Designing a nanobody against an Elusimicrobiota metallopeptidase

The target was a metallopeptidase family protein, or possibly one domain of it, from an Elusimicrobiota bacterium.

Target sequence: MDMNQFEKIIEEAFNRIPRKFKKILEKENIRLLPRESVPAAVKDKFKNSIVFGVFIGVPHNKRSIFNIQSEPTRIELYKESFVMAFTEQEEMETQIIKTVIHEIGHYFGFSEDELRNYLV

Starting nanobody: QVQLQESGGGLVQAGGSLRLSCAASGSTDGISAMDWDRQAPGKQRELVATITSGGGTKYADSVKGRFTISRDNAKNTVYLQMNSLKPEDTAVYYCNAWLNDPGGYWVLYWGQGTQVTVSS

The predicted pose of the binder on its target:
Amino acid sequence: MDMNQFEKIIEEAFNRIPRKFKKILEKENIRLLPRESVPAAVKDKFKNSIVFGVFIGVPHNKRSIFNIQSEPTRIELYKESFVMAFTEQEEMETQIIKTVIHEIGHYFGFSEDELRNYLV
Amino acid sequence: QVQLQESGGGLVQAGGSLRLSCAASGSTDGISAMDWDRQAPGKQRELVATITSGGGTKYADSVKGRFTISRDNAKNTVYLQMNSLKPEDTAVYYCNAWLNDPGGYWVLYWGQGTQVTVSS
């Protein structure tokens, strides 16, 4: 699978994200960015695991005038990880949706129980 | 690092019961959910059941009413009680742990799997 195919899968997954979270992505200008591989340092930190994504930004509930964000808020998604874990596009889309919901949920301070009804 | 050890698999006759265990050890802080997946020969891996850190559960339609996922927080152990087993439940059962890292990473750990064989 090349990066263009992965980007297409992300676009299809985005269309399936529940409206509540899709509105948050749009309102907060949070980008979903594909990445080829997990950085070596991250693999070393989480040995014997699969890292699907990372949230980069200041948590919404901790914003202040003294904490000015200078870089784009984004969720990075690692193609290598999805290909390693799944063979079917539907499975990858479902997992992308779960990853995005979890990353947004933690960004806004949602509990796992609050997120449960949006997952699977 | 998180290590997962599944146990409790084996051979059982149709209509019987098995209880699977998955013990999590290592750096278990941040585990947000634990799952049971299964993979039968020649088939895709499928989610069987999930339990969140807050105790919420979800099940695949194929196992609802027959399987129960539960957790013992003191032992960092998740159980899958499988009742009314059918030959169609024959598979390798995998334990998964999902971790929310404070650095924003969404991380999956997998176990080695335990074989469940249901004879007719």

The site comprised the target's Ile50 to Phe55 strand, the preceding loop and nearby helices bearing Val42, His102, His106 and Glu112. Numbering is sequential along each chain, without antibody conventions. All structures were computed, and changes in binding reflect how a structure prediction model rated each interface, not measurements.

Replacements were made in the nanobody. Each variant was built from and compared with the current lead, initially the starting design, and its replacements were kept only if it scored higher.

1. G56L, V107S, L108M and Y109E came together. In CDR3, Val107 had packed against target Phe46 and Val51, Leu108 had paired backbones with target Ile50, and Tyr109 had rested on target Asn48 and Ser49. Gly56 in CDR2 had only grazed the target. The predicted loss was large, with no reliable pose. Polar serine may have suited the hydrophobic patch poorly, but no one replacement could be blamed.

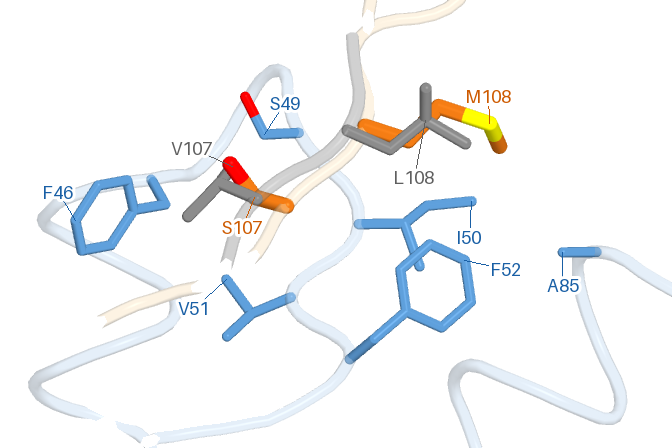
V107S and L108M near target Phe46, Ile50 and Val51, with old side chains gray, new ones orange and target residues blue. Only one of the repeated predictions is pictured each time, with dashes for its possible hydrogen bonds; only those that persist from model to model count as bonds in the text.

2. G54S added a hydroxyl to CDR2, where glycine had brushed target Asp113. The variant scored level with the current lead. Ser54 hydrogen-bonded to Asp113, while framework Gln44 lost its bond to target Thr87, so the changes may have cancelled.

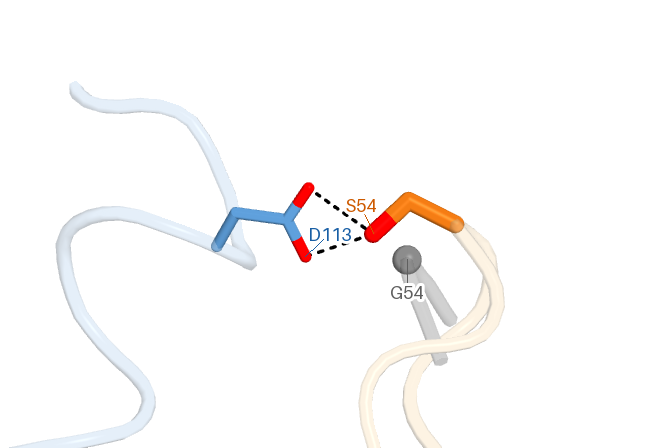
G54S beside target Asp113.

3. G104L and Y109L replaced a CDR3 glycine that had formed a backbone hydrogen bond with target Phe55, and the tyrosine lying on target Asn48 and Ser49. This variant scored far below the current lead and could not be placed confidently. Leucine might have crowded the backbone pairing, although either replacement could have contributed.

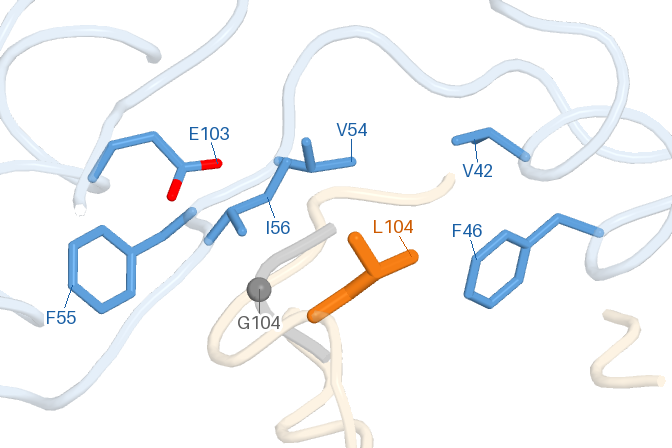
G104L near target Val54, Phe55 and Glu103.

4. G104H alone altered the glycine paired with target Phe55. Again there was a large predicted loss and no dependable pose. Since both bulky residues tried here fared badly, the position probably needed glycine's small size or backbone freedom.

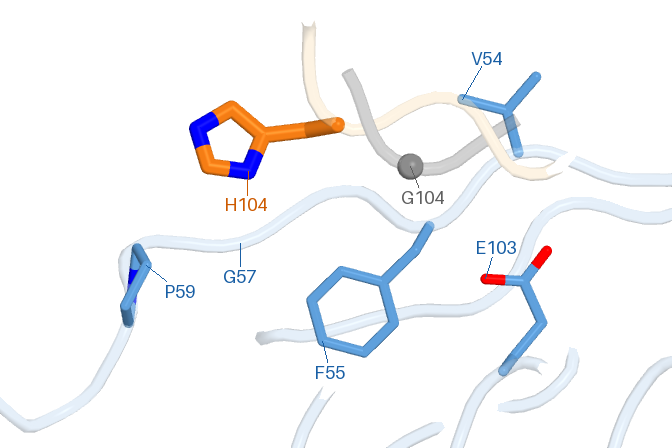
G104H near target Val54, Phe55 and Pro59.

5. S32G, G56S, N100D and Y105F were combined. Ser32 in CDR1 had packed on target Glu112, Gly56 had made little contact, and Asn100 in CDR3 had touched target His106 and hydrogen-bonded to Glu112. Tyr105 had sat among target Val42, Phe46, Val51 and Val54. A predicted loss followed. Phe105 kept that packing and Ser56 stayed peripheral, but Gly32 and Asp100 had no steady contacts. Losing both links to Glu112, whose charge would repel aspartate, was a plausible cause.

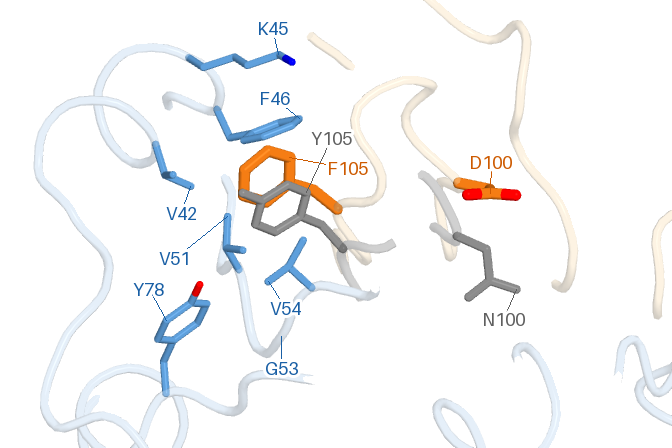
Y105F and N100D, with target Val42, Phe46, Val51 and Val54.

6. T57E and K58Q made CDR2 more negative beside target Arg116, which Thr57 had skimmed and Lys58 had packed against. Predicted binding was essentially unchanged. The new residues made the same contacts, and no salt bridge appeared, suggesting that charge mattered little at this edge.

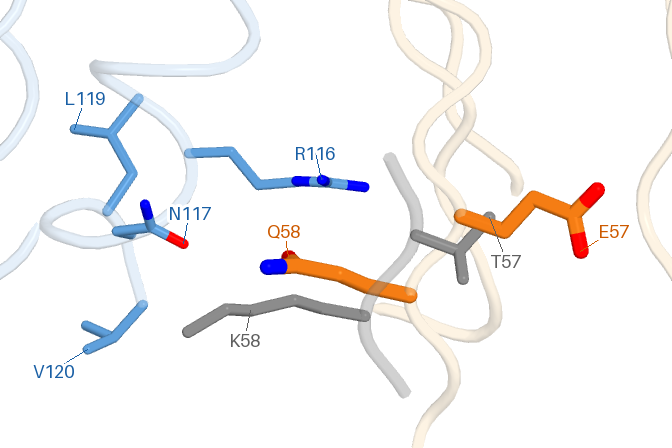
K58Q and T57E near target Arg116 and Val120.

7. W98F and Y105F trimmed two CDR3 aromatics, the tryptophan resting on target Phe52 and the tyrosine in the cluster around target Phe46. The pair scored below the current lead. Phe105 preserved its contacts, whereas Phe98 left Phe52 and only brushed target Gln95. The smaller ring at 98 was the likelier cause, though it was not tested alone.

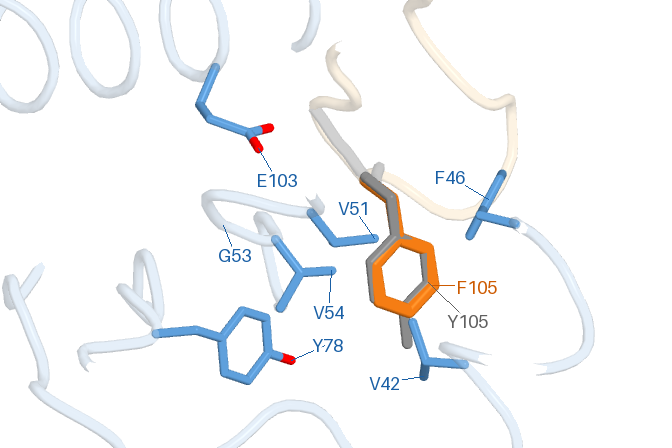
Y105F among target Val42, Phe46, Val51 and Val54.

8. S32G and Y109M removed the serine side chain on target Glu112 and the ring on target Asn48 and Ser49. The result was a predicted loss. Met109 retained only Ser49, although framework Trp110 gained contacts with both residues. Gly32 again held no steady contact, a possible reason for the decline.

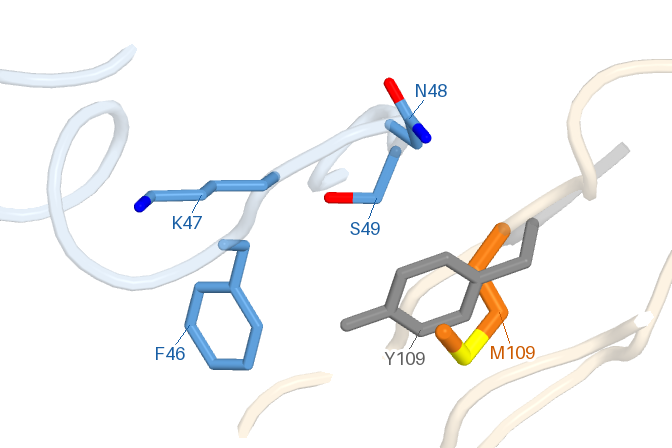
Y109M beside target Asn48 and Ser49.

9. G54W put a large ring where glycine had scarcely reached target Asp113. It scored about even with the current lead and was not kept. Trp54 packed on target Glu112, Arg116 and Leu119, and the contacts did not explain why this extra surface brought no gain.

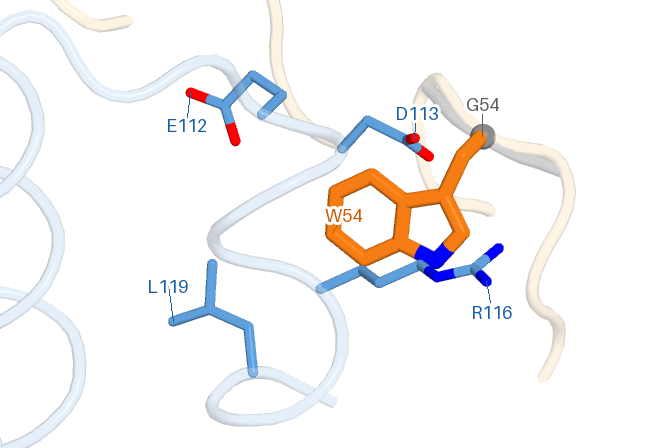
G54W with target Glu112, Arg116 and Leu119, the old binder laid onto the new pose.

10. S32G, now on its own, removed the side chain touching target Glu112. The predicted loss was large, and no trustworthy pose emerged. A side chain here probably helped seat CDR1, or glycine left the loop too flexible. Why variants 5 and 8 suffered less with the same replacement was unclear.

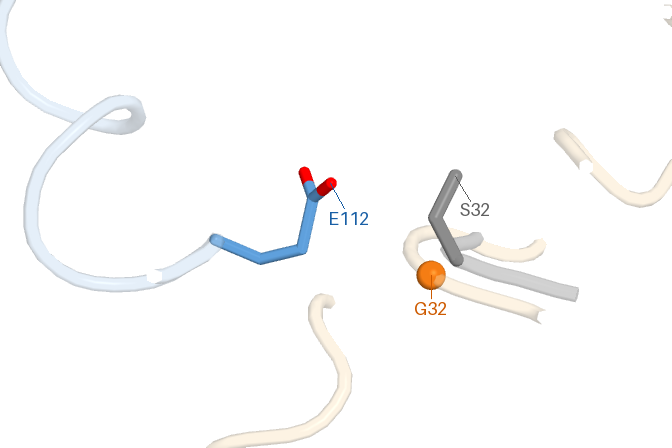
S32G beside target Glu112.

11. T57W and G103V enlarged two marginal residues, Thr57 near target Arg116 and CDR3 Gly103 near target Val54 and Phe55. Together they scored below the current lead. Trp57 still only grazed Arg116, and Val103 lightly touched target Lys45 and Phe55. Branched valine may have strained the loop, but the contacts offered no clear explanation.

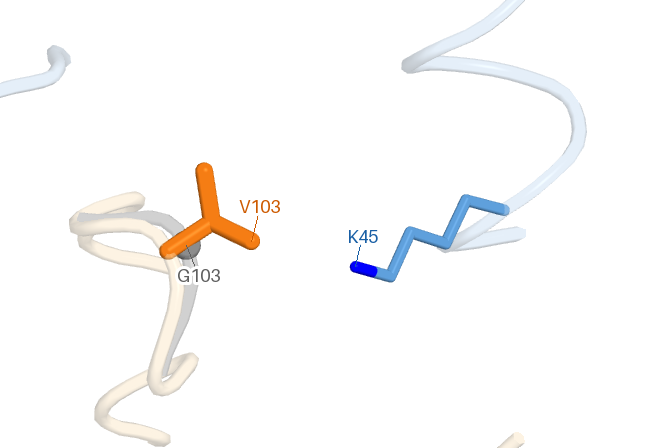
G103V near target Lys45.

12. Y105A removed the ring packed against target Val42, Phe46, Val51 and Val54. This brought a large predicted loss, with no convincing pose. Phenylalanine had preserved those contacts, whereas alanine probably left the hydrophobic pocket unfilled.

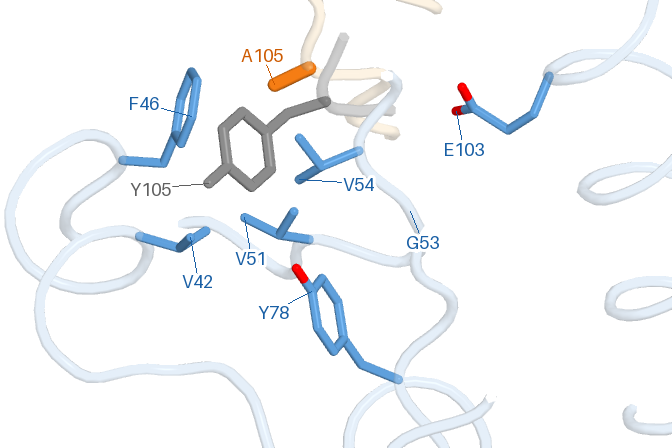
Y105A among target Val42, Phe46, Val51 and Val54.

13. T52H, G56W, W98Q and Y105I came as a set. Thr52 in CDR2 had hydrogen-bonded to target Asp113, Gly56 had lain at the rim, Trp98 had covered target Phe52, and Tyr105 had occupied the pocket. The variant fell far below the current lead, its placement uncertain. Removing two aromatic contacts was a likely cause, but the individual effects could not be separated.

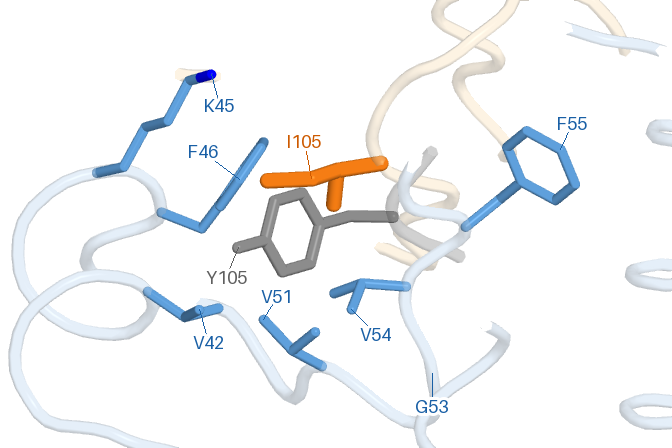
Y105I among target Val42, Phe46, Val51 and Val54.

14. S32L enlarged the serine that had packed on target Glu112. It gave a predicted gain and became the current lead. Leu32 kept that contact and nanobody Thr52 also came against Glu112, although Asn100 lost its hydrogen bond there. Leucine may have fitted well along the glutamate's nonpolar stem.

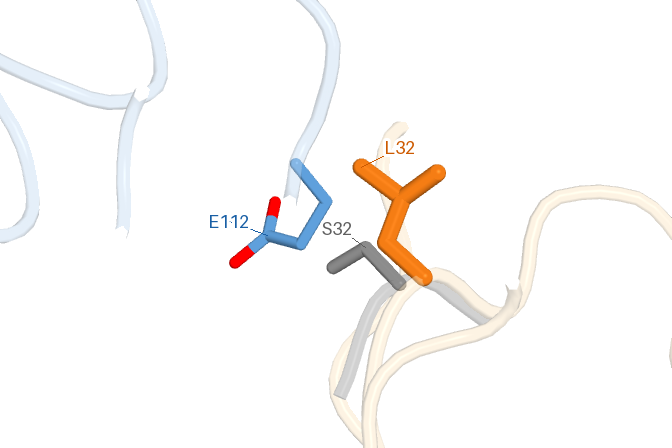
S32L beside target Glu112.

15. D29S and N100S replaced a CDR1 aspartate without steady contacts and the asparagine that by then hydrogen-bonded to target His106. Scoring above the current lead, this variant took its place. Ser100 bonded to both target His102 and His106, Ser29 brushed target Glu112, and Leu32 reached target Leu115. The shorter side chain may have suited the histidines, or removing a negative charge near Glu112 may have helped.

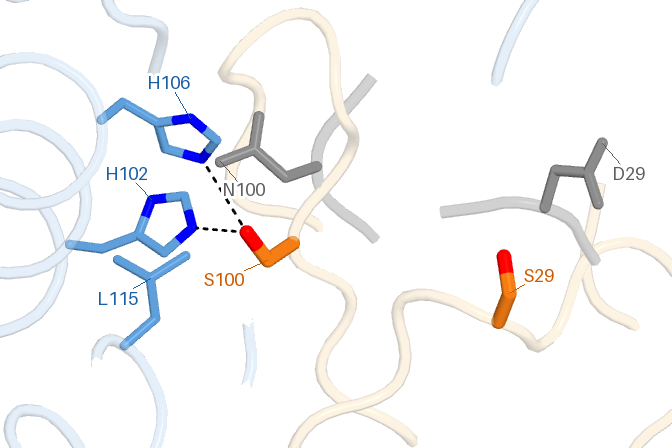
N100S and D29S, with target His102, His106 and Leu115.

16. L32S, G54W, V107L and Y109R were made together. Leu32 had packed on target Glu112 and Leu115, Gly54 had skimmed target Arg116, Val107 had lain on target Phe46 and Val51, and Tyr109 on target Ser49. Another predicted gain made this the current lead. Ser32 hydrogen-bonded to target His102 and Glu112, Trp54 covered Glu112, Arg116 and Leu119, and Leu107 kept valine's partners. Arg109 bonded to Ser49 and the backbone of target Lys47. The new bonds and packing plausibly helped, but credit belonged to the set, especially as G54W alone had been neutral.

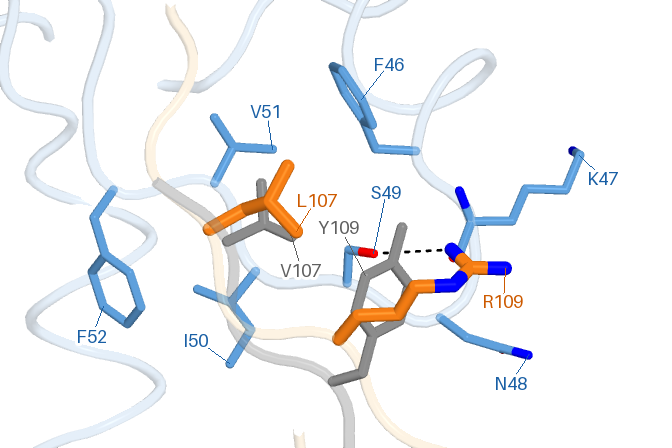
V107L and Y109R near target Phe46, Lys47, Ser49 and Val51.

17. R109E reversed the charge of the residue bonded to target Ser49 and the Lys47 backbone. A predicted loss resulted, so arginine stayed. Glu109 made only glancing contact with target Asn48 and Ser49, probably because it was shorter and could not donate hydrogen bonds as arginine did.

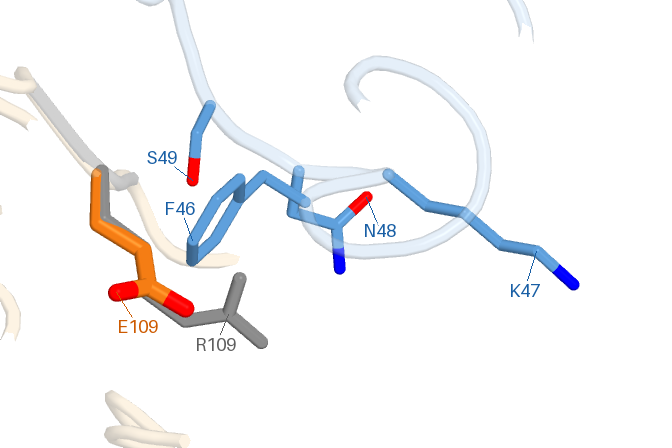
R109E near target Lys47, Asn48 and Ser49.

18. S100L and Y105F removed the hydroxyls from the serine then packed on target His106 and the tyrosine in the pocket. The variant scored on a par with the current lead and was not adopted. Both new residues kept the old packing, suggesting that neither hydroxyl was essential in this setting.

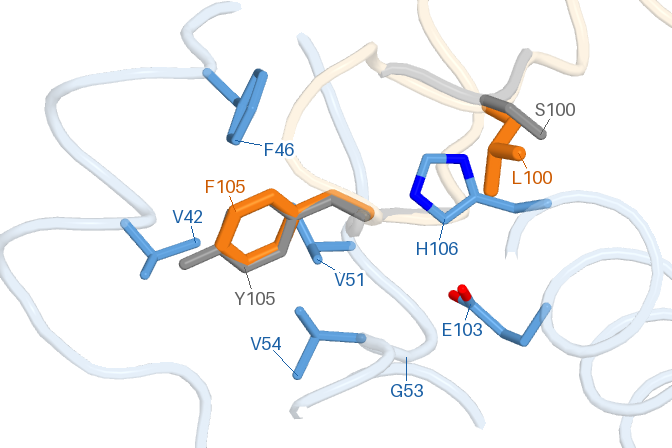
Y105F and S100L, with target Phe46, Val51 and His106.

The best design was variant 16, which scored far above the start and had a confidently predicted interface. It carried D29S, G54W, N100S, V107L and Y109R, with position 32 back to serine.

Final nanobody: QVQLQESGGGLVQAGGSLRLSCAASGSTSGISAMDWDRQAPGKQRELVATITSWGGTKYADSVKGRFTISRDNAKNTVYLQMNSLKPEDTAVYYCNAWLSDPGGYWLLRWGQGTQVTVSS

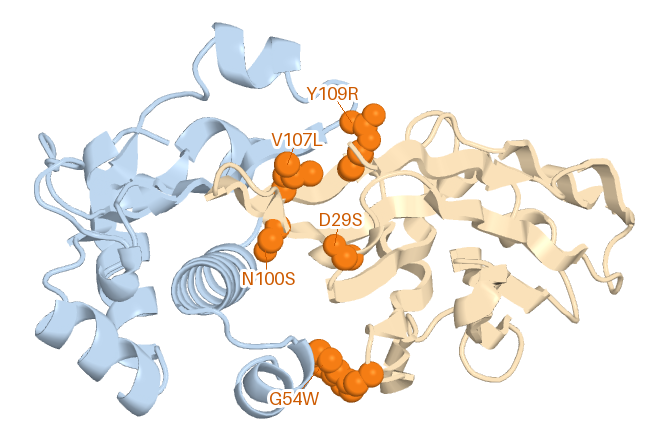
The final complex, with the target pale blue, the nanobody pale orange and side chains differing from the start as orange spheres.

The predictions favored a CDR3 whose backbone paired with the target strand through Gly104, Trp106 and Leu108. Around that pairing, they favored an aromatic ring at 105 in the target's Val42, Phe46, Val51 and Val54 pocket, an aliphatic residue at 107, and Trp98 on target Phe52. Trp106 also packed on target Thr99 and His102, but was never varied. Position 109 preferred arginine to glutamate, and position 32 needed a side chain against target Glu112, either serine or leucine. Serine or leucine served at 100, while CDR2 position 54 accepted small and large residues. The predictions argued against bulk at 104, alanine at 105, glycine at 32 and glutamate at 109 and, less certainly, against aspartate at 100 or a smaller residue at 98.